# Editing a minibinder against a Bacteroidota nucleotidyl transferase domain

The target is a polymerase nucleotidyl transferase domain-containing protein from Bacteroidota.

Target sequence: MIVADETPAFKVIKESIIELLPESSIILFGSMARHDHSDDSDYDLMIITKDFHDNKQIRLFKSLIRKKLAHNHIPADIIIQSKEEVELKKKITGHIVRQAIMEGIPLTSGDENSFKQLQS

Starting binder: EEEEEEEEEEEELERLYLLEQLLDEADDEFWEYLARIKDEEKLDEAIEKYDAAIEELLEEAENMNPEEIEKYFEKFIEDALEEVLEIIKESKKQ

A model of the two together, with the target as the first chain:
Amino acid sequence: MIVADETPAFKVIKESIIELLPESSIILFGSMARHDHSDDSDYDLMIITKDFHDNKQIRLFKSLIRKKLAHNHIPADIIIQSKEEVELKKKITGHIVRQAIMEGIPLTSGDENSFKQLQS
Amino acid sequence: EEEEEEEEEEEELERLYLLEQLLDEADDEFWEYLARIKDEEKLDEAIEKYDAAIEELLEEAENMNPEEIEKYFEKFIEDALEEVLEIIKESKKQ
């Protein structure tokens, strides 16, 4: 119930991201996490990486992931943040990272304890 | 001198924020179209054209102030979307 049920789309999302960023955590947030989405809704995804990446690397990762998801007809909005960036930005009222932490659910079942620590 | 340095930092931060915002908005619109293309060869072509267009925009934007970026970005993305739409149109002829 707290962890999203495995769907074909969630499987594709996890595989596409882990192939490129194998130590990352994947958080679903927005309308899909709240279960108030429509058929036209995009997936809102936050990818939490172990290490910091500069803007050029982030854009490359986003582009590659979006390409894989588009080939599977999964429209997605993606933000990529290092764990350190999440720790800082989650304290900022109104910041999208804080929203993702507060309302999000982890797509990887092994990350539940790590995600709960971010929420504290 | 101190005031000029602080002003330059503020303009650079504004510039980076504007670019990130504009790219996020364009990506949201563009990938919505892309995710609905069923022809894999046409999808690959559209993605490649969009990626190349964005890469070129970013290289040219390095020398632009925020006002120049906003005007240039709108026109450049409009042109890139037109190319994507032509790819979609050609895929329907078959």

Every structure and outcome here comes from a predictive model, and none rests on a binding measurement.

## Step 1

Q: The starting binder, our first template, has no reliable placement on the target. What does Asp27Asn, in its first helix, do?

A: Removing this charge is expected to reduce affinity. The placement stays uncertain, so contacts offer no explanation.

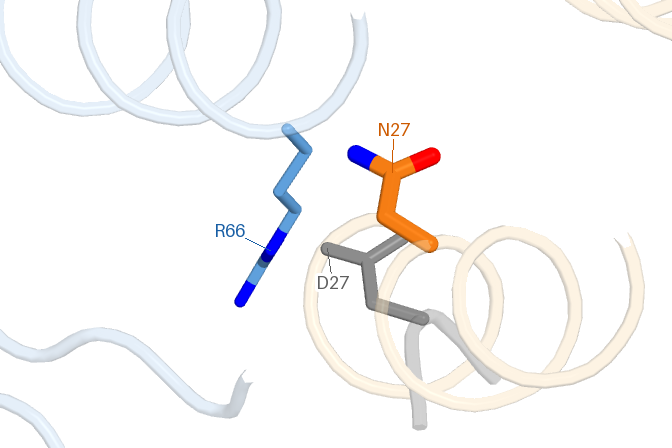
Asp27Asn near target Arg66, with the old side chain gray, the new one orange and target residues blue. In every panel, a dashed line is a polar contact in that particular model; the text counts only contacts that most of the models share.

## Step 2

Q: Binder Ile47, in the second helix, has no assignable partner. How does Ile47Asp fare?

A: It is predicted to be damaging. Neither version docks convincingly, leaving the cause unknown.

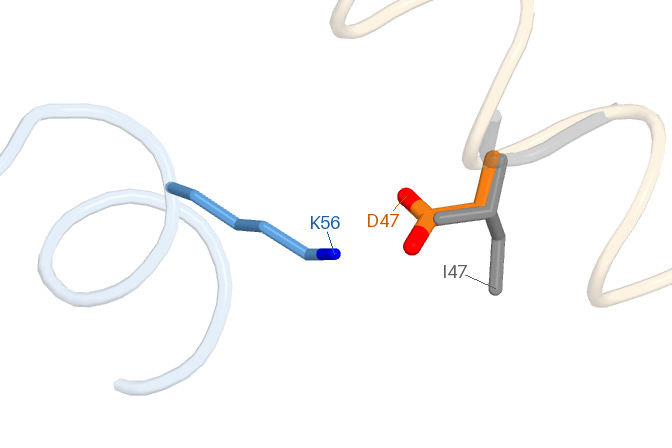
Ile47Asp with target Lys56, the old binder laid onto the new pose.

## Step 3

Q: What follows from Ala35Leu in the first helix and Leu58Asn in the second, neither site having established contacts?

A: The pair is predicted to destabilize the complex. With the binder still unsettled, neither edit can be singled out.

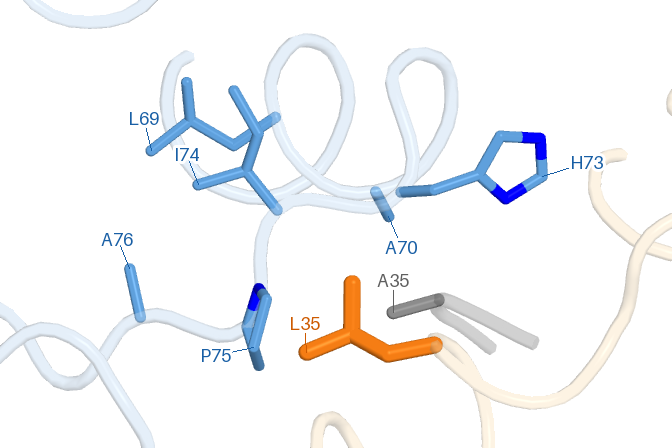
Ala35Leu beside target Ala70, His73, Ile74 and Pro75.

## Step 4

Q: Asp28Gly and Trp31Tyr alter two first-helix residues with no defined partners. What happens?

A: Together they are expected to enhance affinity, and this becomes the template. The binder now takes a definite position, with Tyr31 against target Arg66 and Lys67, and Gly28 grazing Arg66. The ring may suit those long side chains while glycine makes room, but the two contributions cannot be separated.

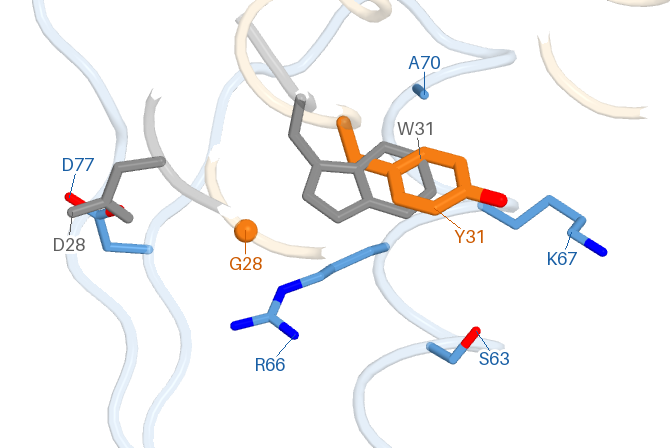
Trp31Tyr and Asp28Gly near target Arg66 and Lys67.

## Step 5

Q: Binder Ala35 nestles against target Ala70, His73 and Pro75, with a backbone hydrogen bond to His73. Binder Asp44 brushes target His71. What do Ala35Gly and Asp44Glu do?

A: A large drop in affinity is expected, and the docking becomes unreliable. Glycine removes a packing methyl group and may loosen the helix, though the longer acid could also be responsible.

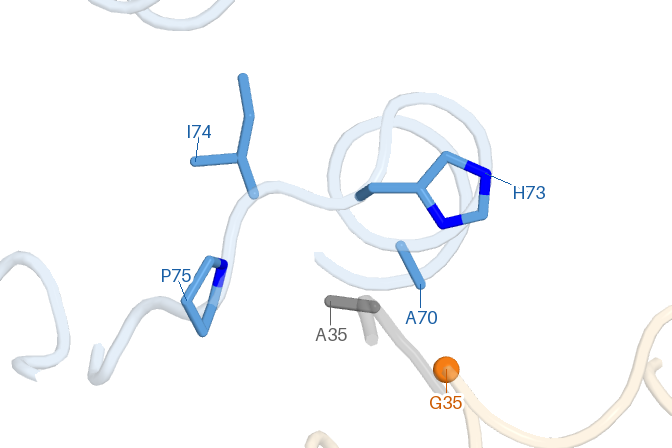
Ala35Gly with target Ala70, His73, Ile74 and Pro75.

## Step 6

Q: Binder Leu23 rests on target Arg59, and Asp24 forms salt bridges with target Lys62 and Arg66. How do Leu23Phe and Asp24Ala fare?

A: They are predicted to be severely damaging, leaving no dependable binding mode. Alanine cannot pair with the two positive charges, and phenylalanine may also fit poorly.

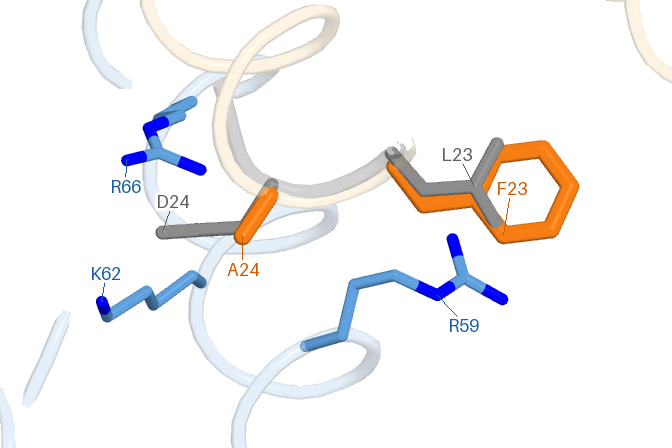
Asp24Ala and Leu23Phe with target Arg59, Lys62 and Arg66, the variant laid onto the earlier pose.

## Step 7

Q: Binder Asp27 pairs with target Arg59 and touches Arg66, while Glu40 hydrogen-bonds to target His73. What about Asp27Trp with Glu40Asp?

A: The complex is predicted to be greatly destabilized, and its geometry becomes uncertain. Tryptophan puts bulk where a charge complemented the arginines, and the shorter acid may not reach His73.

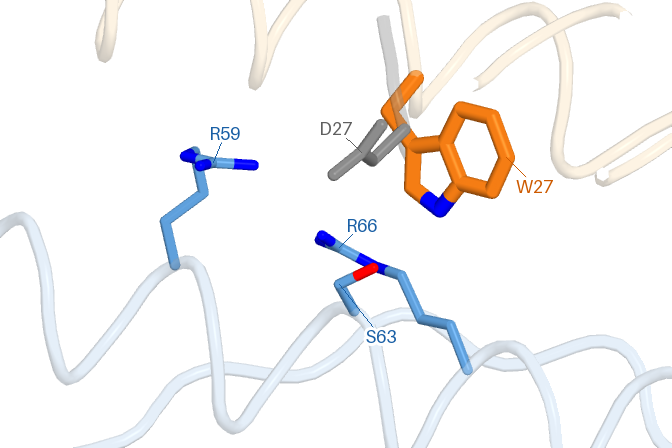
Asp27Trp with target Arg59, Ser63 and Arg66, the variant laid onto the earlier pose.

## Step 8

Q: Binder Glu32, in the first helix, touches target Asp42 and lies near Asp77. What does Glu32Lys do?

A: This edit is expected to enhance affinity greatly and joins the template. Lys32 forms salt bridges with both aspartates and lies along target Pro75 and Ala76. Turning repulsion between like charges into attraction is the likely reason.

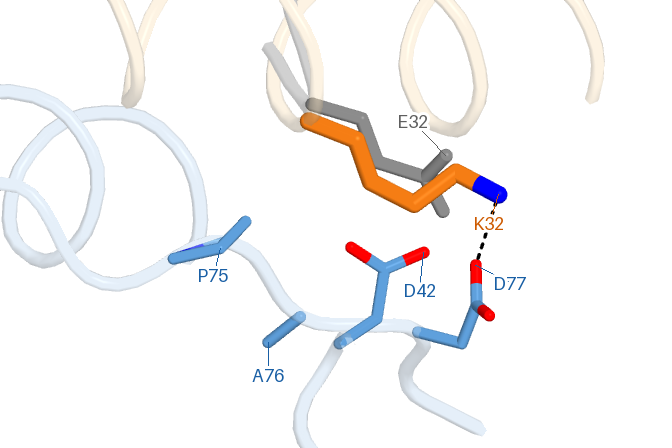
Glu32Lys among target Asp42, Pro75, Ala76 and Asp77.

## Step 9

Q: Binder Tyr33 has no lasting target contact, and Asp51, in the second helix, pairs with target Lys67. What comes of Tyr33Arg and Asp51Glu?

A: The combination is predicted to be advantageous, and both edits are carried forward. Glu51 keeps the salt bridge and also packs against Lys67, perhaps through its extra length. Arg33 finds no steady partner, but binder Arg36 gains contact with target Asp40. Either edit could contribute.

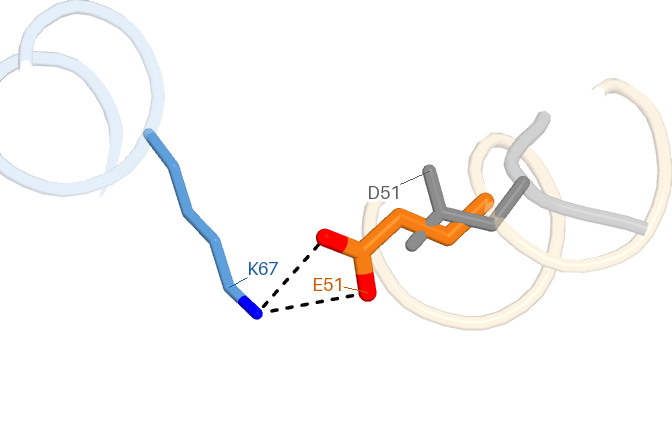
Asp51Glu beside target Lys67.

## Step 10

Q: Binder Leu43 leans on target His71, while loop residue Asn65 has no steady partner. How do Leu43Phe and Asn65Ser fare?

A: Affinity is expected to fall. Phe43 reaches target Ala70 as well as His71, but binder Asp27 and Glu40 lose their hydrogen bonds to target Ser63 and His73. The ring may disturb the fit, though a role for Ser65 is not excluded.

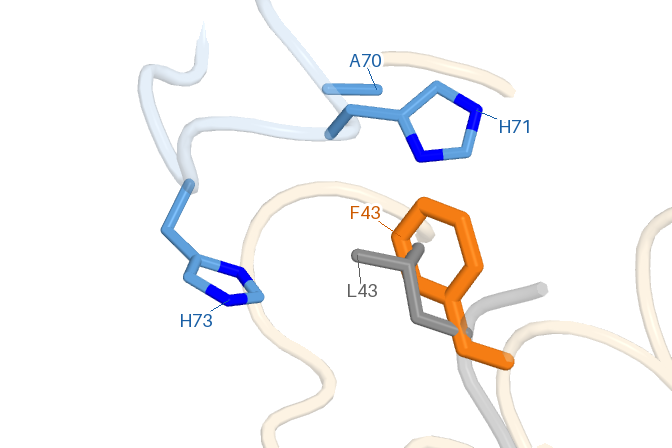
Leu43Phe near target Ala70, His71 and His73.

## Step 11

Q: Binder Leu16 makes no regular contact; Glu20 lies against target Lys56 and forms a salt bridge with Arg59. What do Leu16Glu and Glu20Gln do?

A: They are predicted to be tolerated, with no clear gain, so the template stays. Glu16 skims Lys56, and Gln20 hydrogen-bonds to Arg59. Binder Asp27 picks up a salt bridge to Arg59, possibly compensating for the lost one.

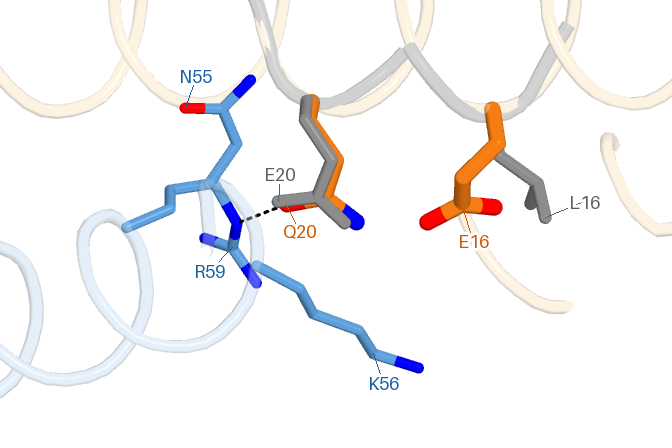
Glu20Gln and Leu16Glu near target Asn55, Lys56 and Arg59.

## Step 12

Q: Glu2, at the start of the binder's first helix, does not engage the target. What does Glu2Asn do?

A: Expected affinity is essentially unchanged, and the edit is not kept. Asn2 likewise stays off the interface.

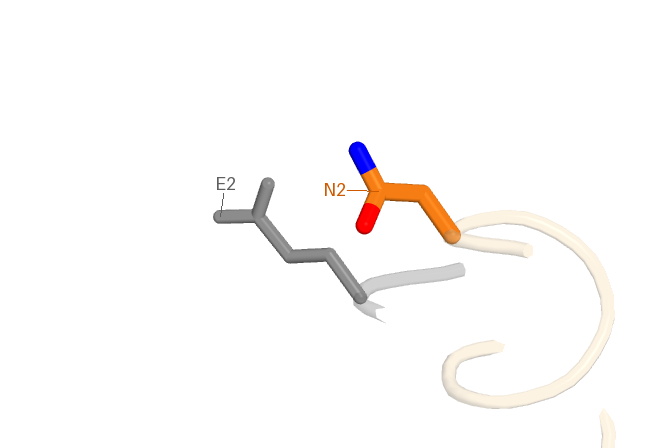
Glu2Asn, with no target residue close enough to draw.

## Step 13

Q: Binder Asp24 bridges target Lys62 and Arg66, and Lys32 bridges target Asp42 and Asp77. What follows from Asp24Trp with Lys32Met?

A: The edits are predicted to destabilize the complex severely. The binder shifts: Trp24 settles among target residues including Phe29, Ile78, Ile79 and Ile96, while Met32 only grazes target Asp40 and Pro75. The new hydrophobic contacts apparently cannot replace both sets of salt bridges.

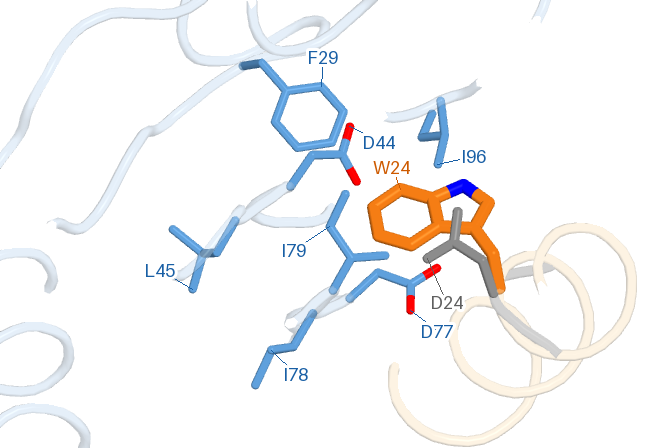
Asp24Trp with target Phe29, Ile78, Ile79 and Ile96, the old binder laid onto the new pose.

## Step 14

Q: Binder Gly28 lightly touches target Arg66, and Glu41, in the second helix, has no steady partner. How do Gly28Asn and Glu41Lys fare?

A: They are expected to reduce affinity. Asn28 hydrogen-bonds to target Arg66 and the Ile78 backbone, yet binder Glu20 loses its hold on target Lys56 and Arg59. A side chain at 28 may nudge the helix, although Lys41, still without contacts, could matter too.

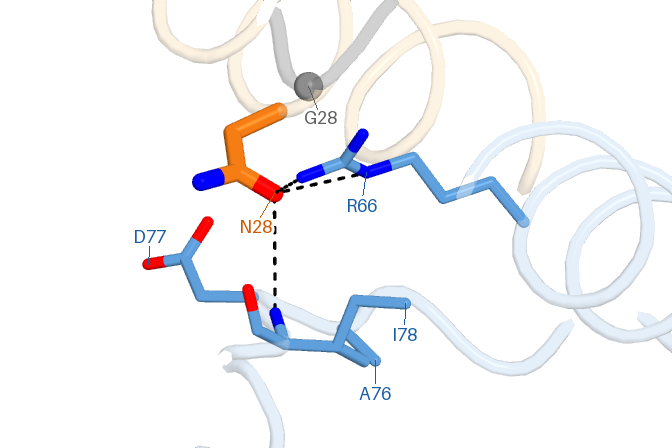
Gly28Asn near target Arg66, Asp77 and Ile78.

## Step 15

Q: Binder Asp24 pairs with target Lys62 and Arg66. Binder Arg36 pairs with target Asp42 and hydrogen-bonds to the backbone of Asp40 and Ser41. What do Asp24Glu and Arg36Gly do?

A: Heavy damage is predicted, and the binder no longer docks reliably. Glycine can make none of the arginine's side-chain bonds to this acidic loop, a plausible cause, but glutamate may also be too long at 24.

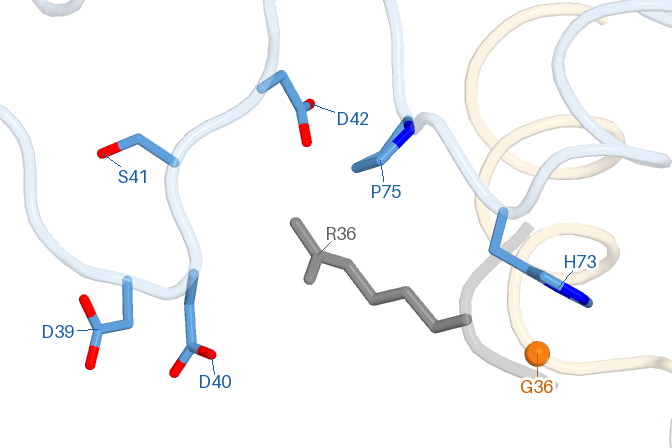
Arg36Gly beside target Asp40, Ser41, Asp42 and Pro75.

## Step 16

Q: Neither binder Leu16 nor Glu55, in the second helix, touches the target consistently. What about Leu16Glu with Glu55Lys?

A: Both together are predicted to be tolerated, and the template is retained. Neither new residue finds a steady partner, which probably explains why the charges matter little.

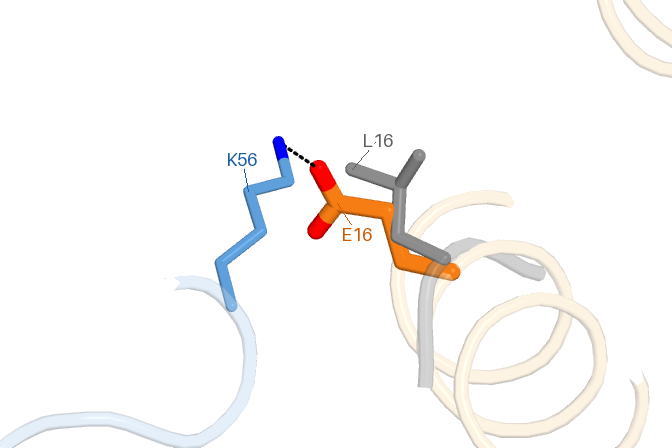
Leu16Glu near target Lys56.

## Step 17

Q: Binder Asp27 hydrogen-bonds to target Ser63 and touches Arg66; Glu40 hydrogen-bonds to target His73. What comes of Asp27Met and Glu40Asn?

A: The pair is predicted to destabilize the complex. Asn40 keeps the His73 bond, but Met27 merely rests against Ser63, and binder Glu20 and Leu23 lose packing on target Lys56 and Arg59, respectively. As steps 1 and 7 also suggest, this basic surface may prefer an acid at 27.

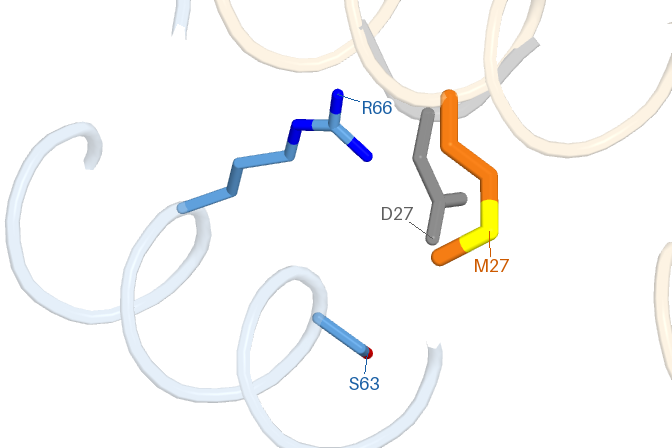
Asp27Met with target Ser63 and Arg66.

## Step 18

Q: Glu68, in the binder's third helix, has no target partner. What does Glu68Gln do?

A: No appreciable change in affinity is expected, and the template stands. Gln68 also makes no steady contact, though binder Asp24 gains one with target Arg59.

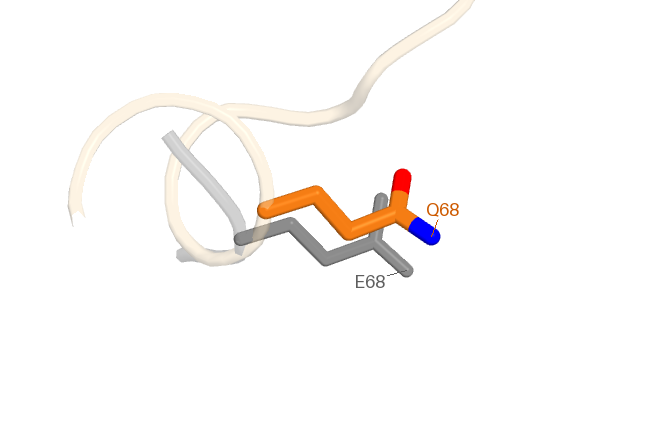
Glu68Gln, with no target residue near enough to show.

## Step 19

Q: Binder Ala35 fits against target Ala70, His73, Ile74 and Pro75, and binder Asp44 hydrogen-bonds to target His71. How do Ala35Leu and Asp44Glu fare?

A: Affinity is expected to fall sharply, and no trustworthy placement remains. Leucine may overfill the niche. However, step 5 also contained Asp44Glu, so that edit could explain both losses.

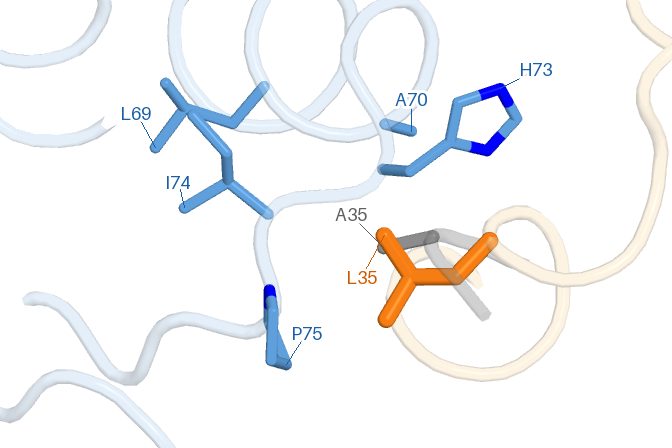
Ala35Leu against target Ala70, His73, Ile74 and Pro75.

## What this target wants

The best design is the template from step 9, carrying Asp28Gly, Trp31Tyr, Glu32Lys, Tyr33Arg and Asp51Glu. Its interface is confidently modelled, and its predicted affinity is far above that of the start.

Final binder: EEEEEEEEEEEELERLYLLEQLLDEADGEFYKRLARIKDEEKLDEAIEKYEAAIEELLEEAENMNPEEIEKYFEKFIEDALEEVLEIIKESKKQ

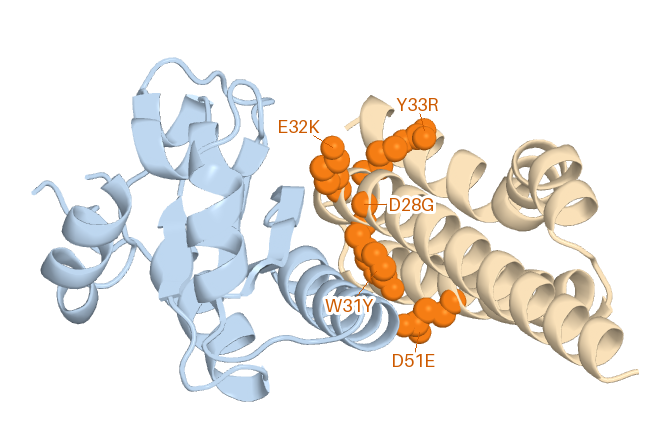
The final complex, target pale blue and binder pale orange, with side chains that differ from the start as orange spheres.

The predictions favor matching two oppositely charged target regions. The basic helix takes binder acids: Asp24 at Lys62 and Arg66, Asp27 at Ser63 and Arg66, and Glu51 at Lys67. Glu20 pairs with target Arg59, though glutamine appears tolerated. Target Asp42 and Asp77 call for positive side chains, with binder Lys32 reaching both and Arg36 engaging Asp42 and its loop. Lys32 is the one gain traced to a single edit.

Around these charges, the favored binder has Leu23 on target Arg59, Tyr31 across Arg66 and Lys67, glycine at 28 and a small Ala35 beside Pro75. Its second helix offers polar Glu40 to target His73, and Leu43, Asp44 and Ile47 to His71.

The predictions argue against an acid at binder position 32, nonpolar replacements at 24, 27 or 32, and removing Arg36. They also disfavor resizing 35 or 44 and enlarging 23, 28 or 43, although most of these warnings rest on paired edits. Changes at 2, 16, 55 and 68 make little predicted difference.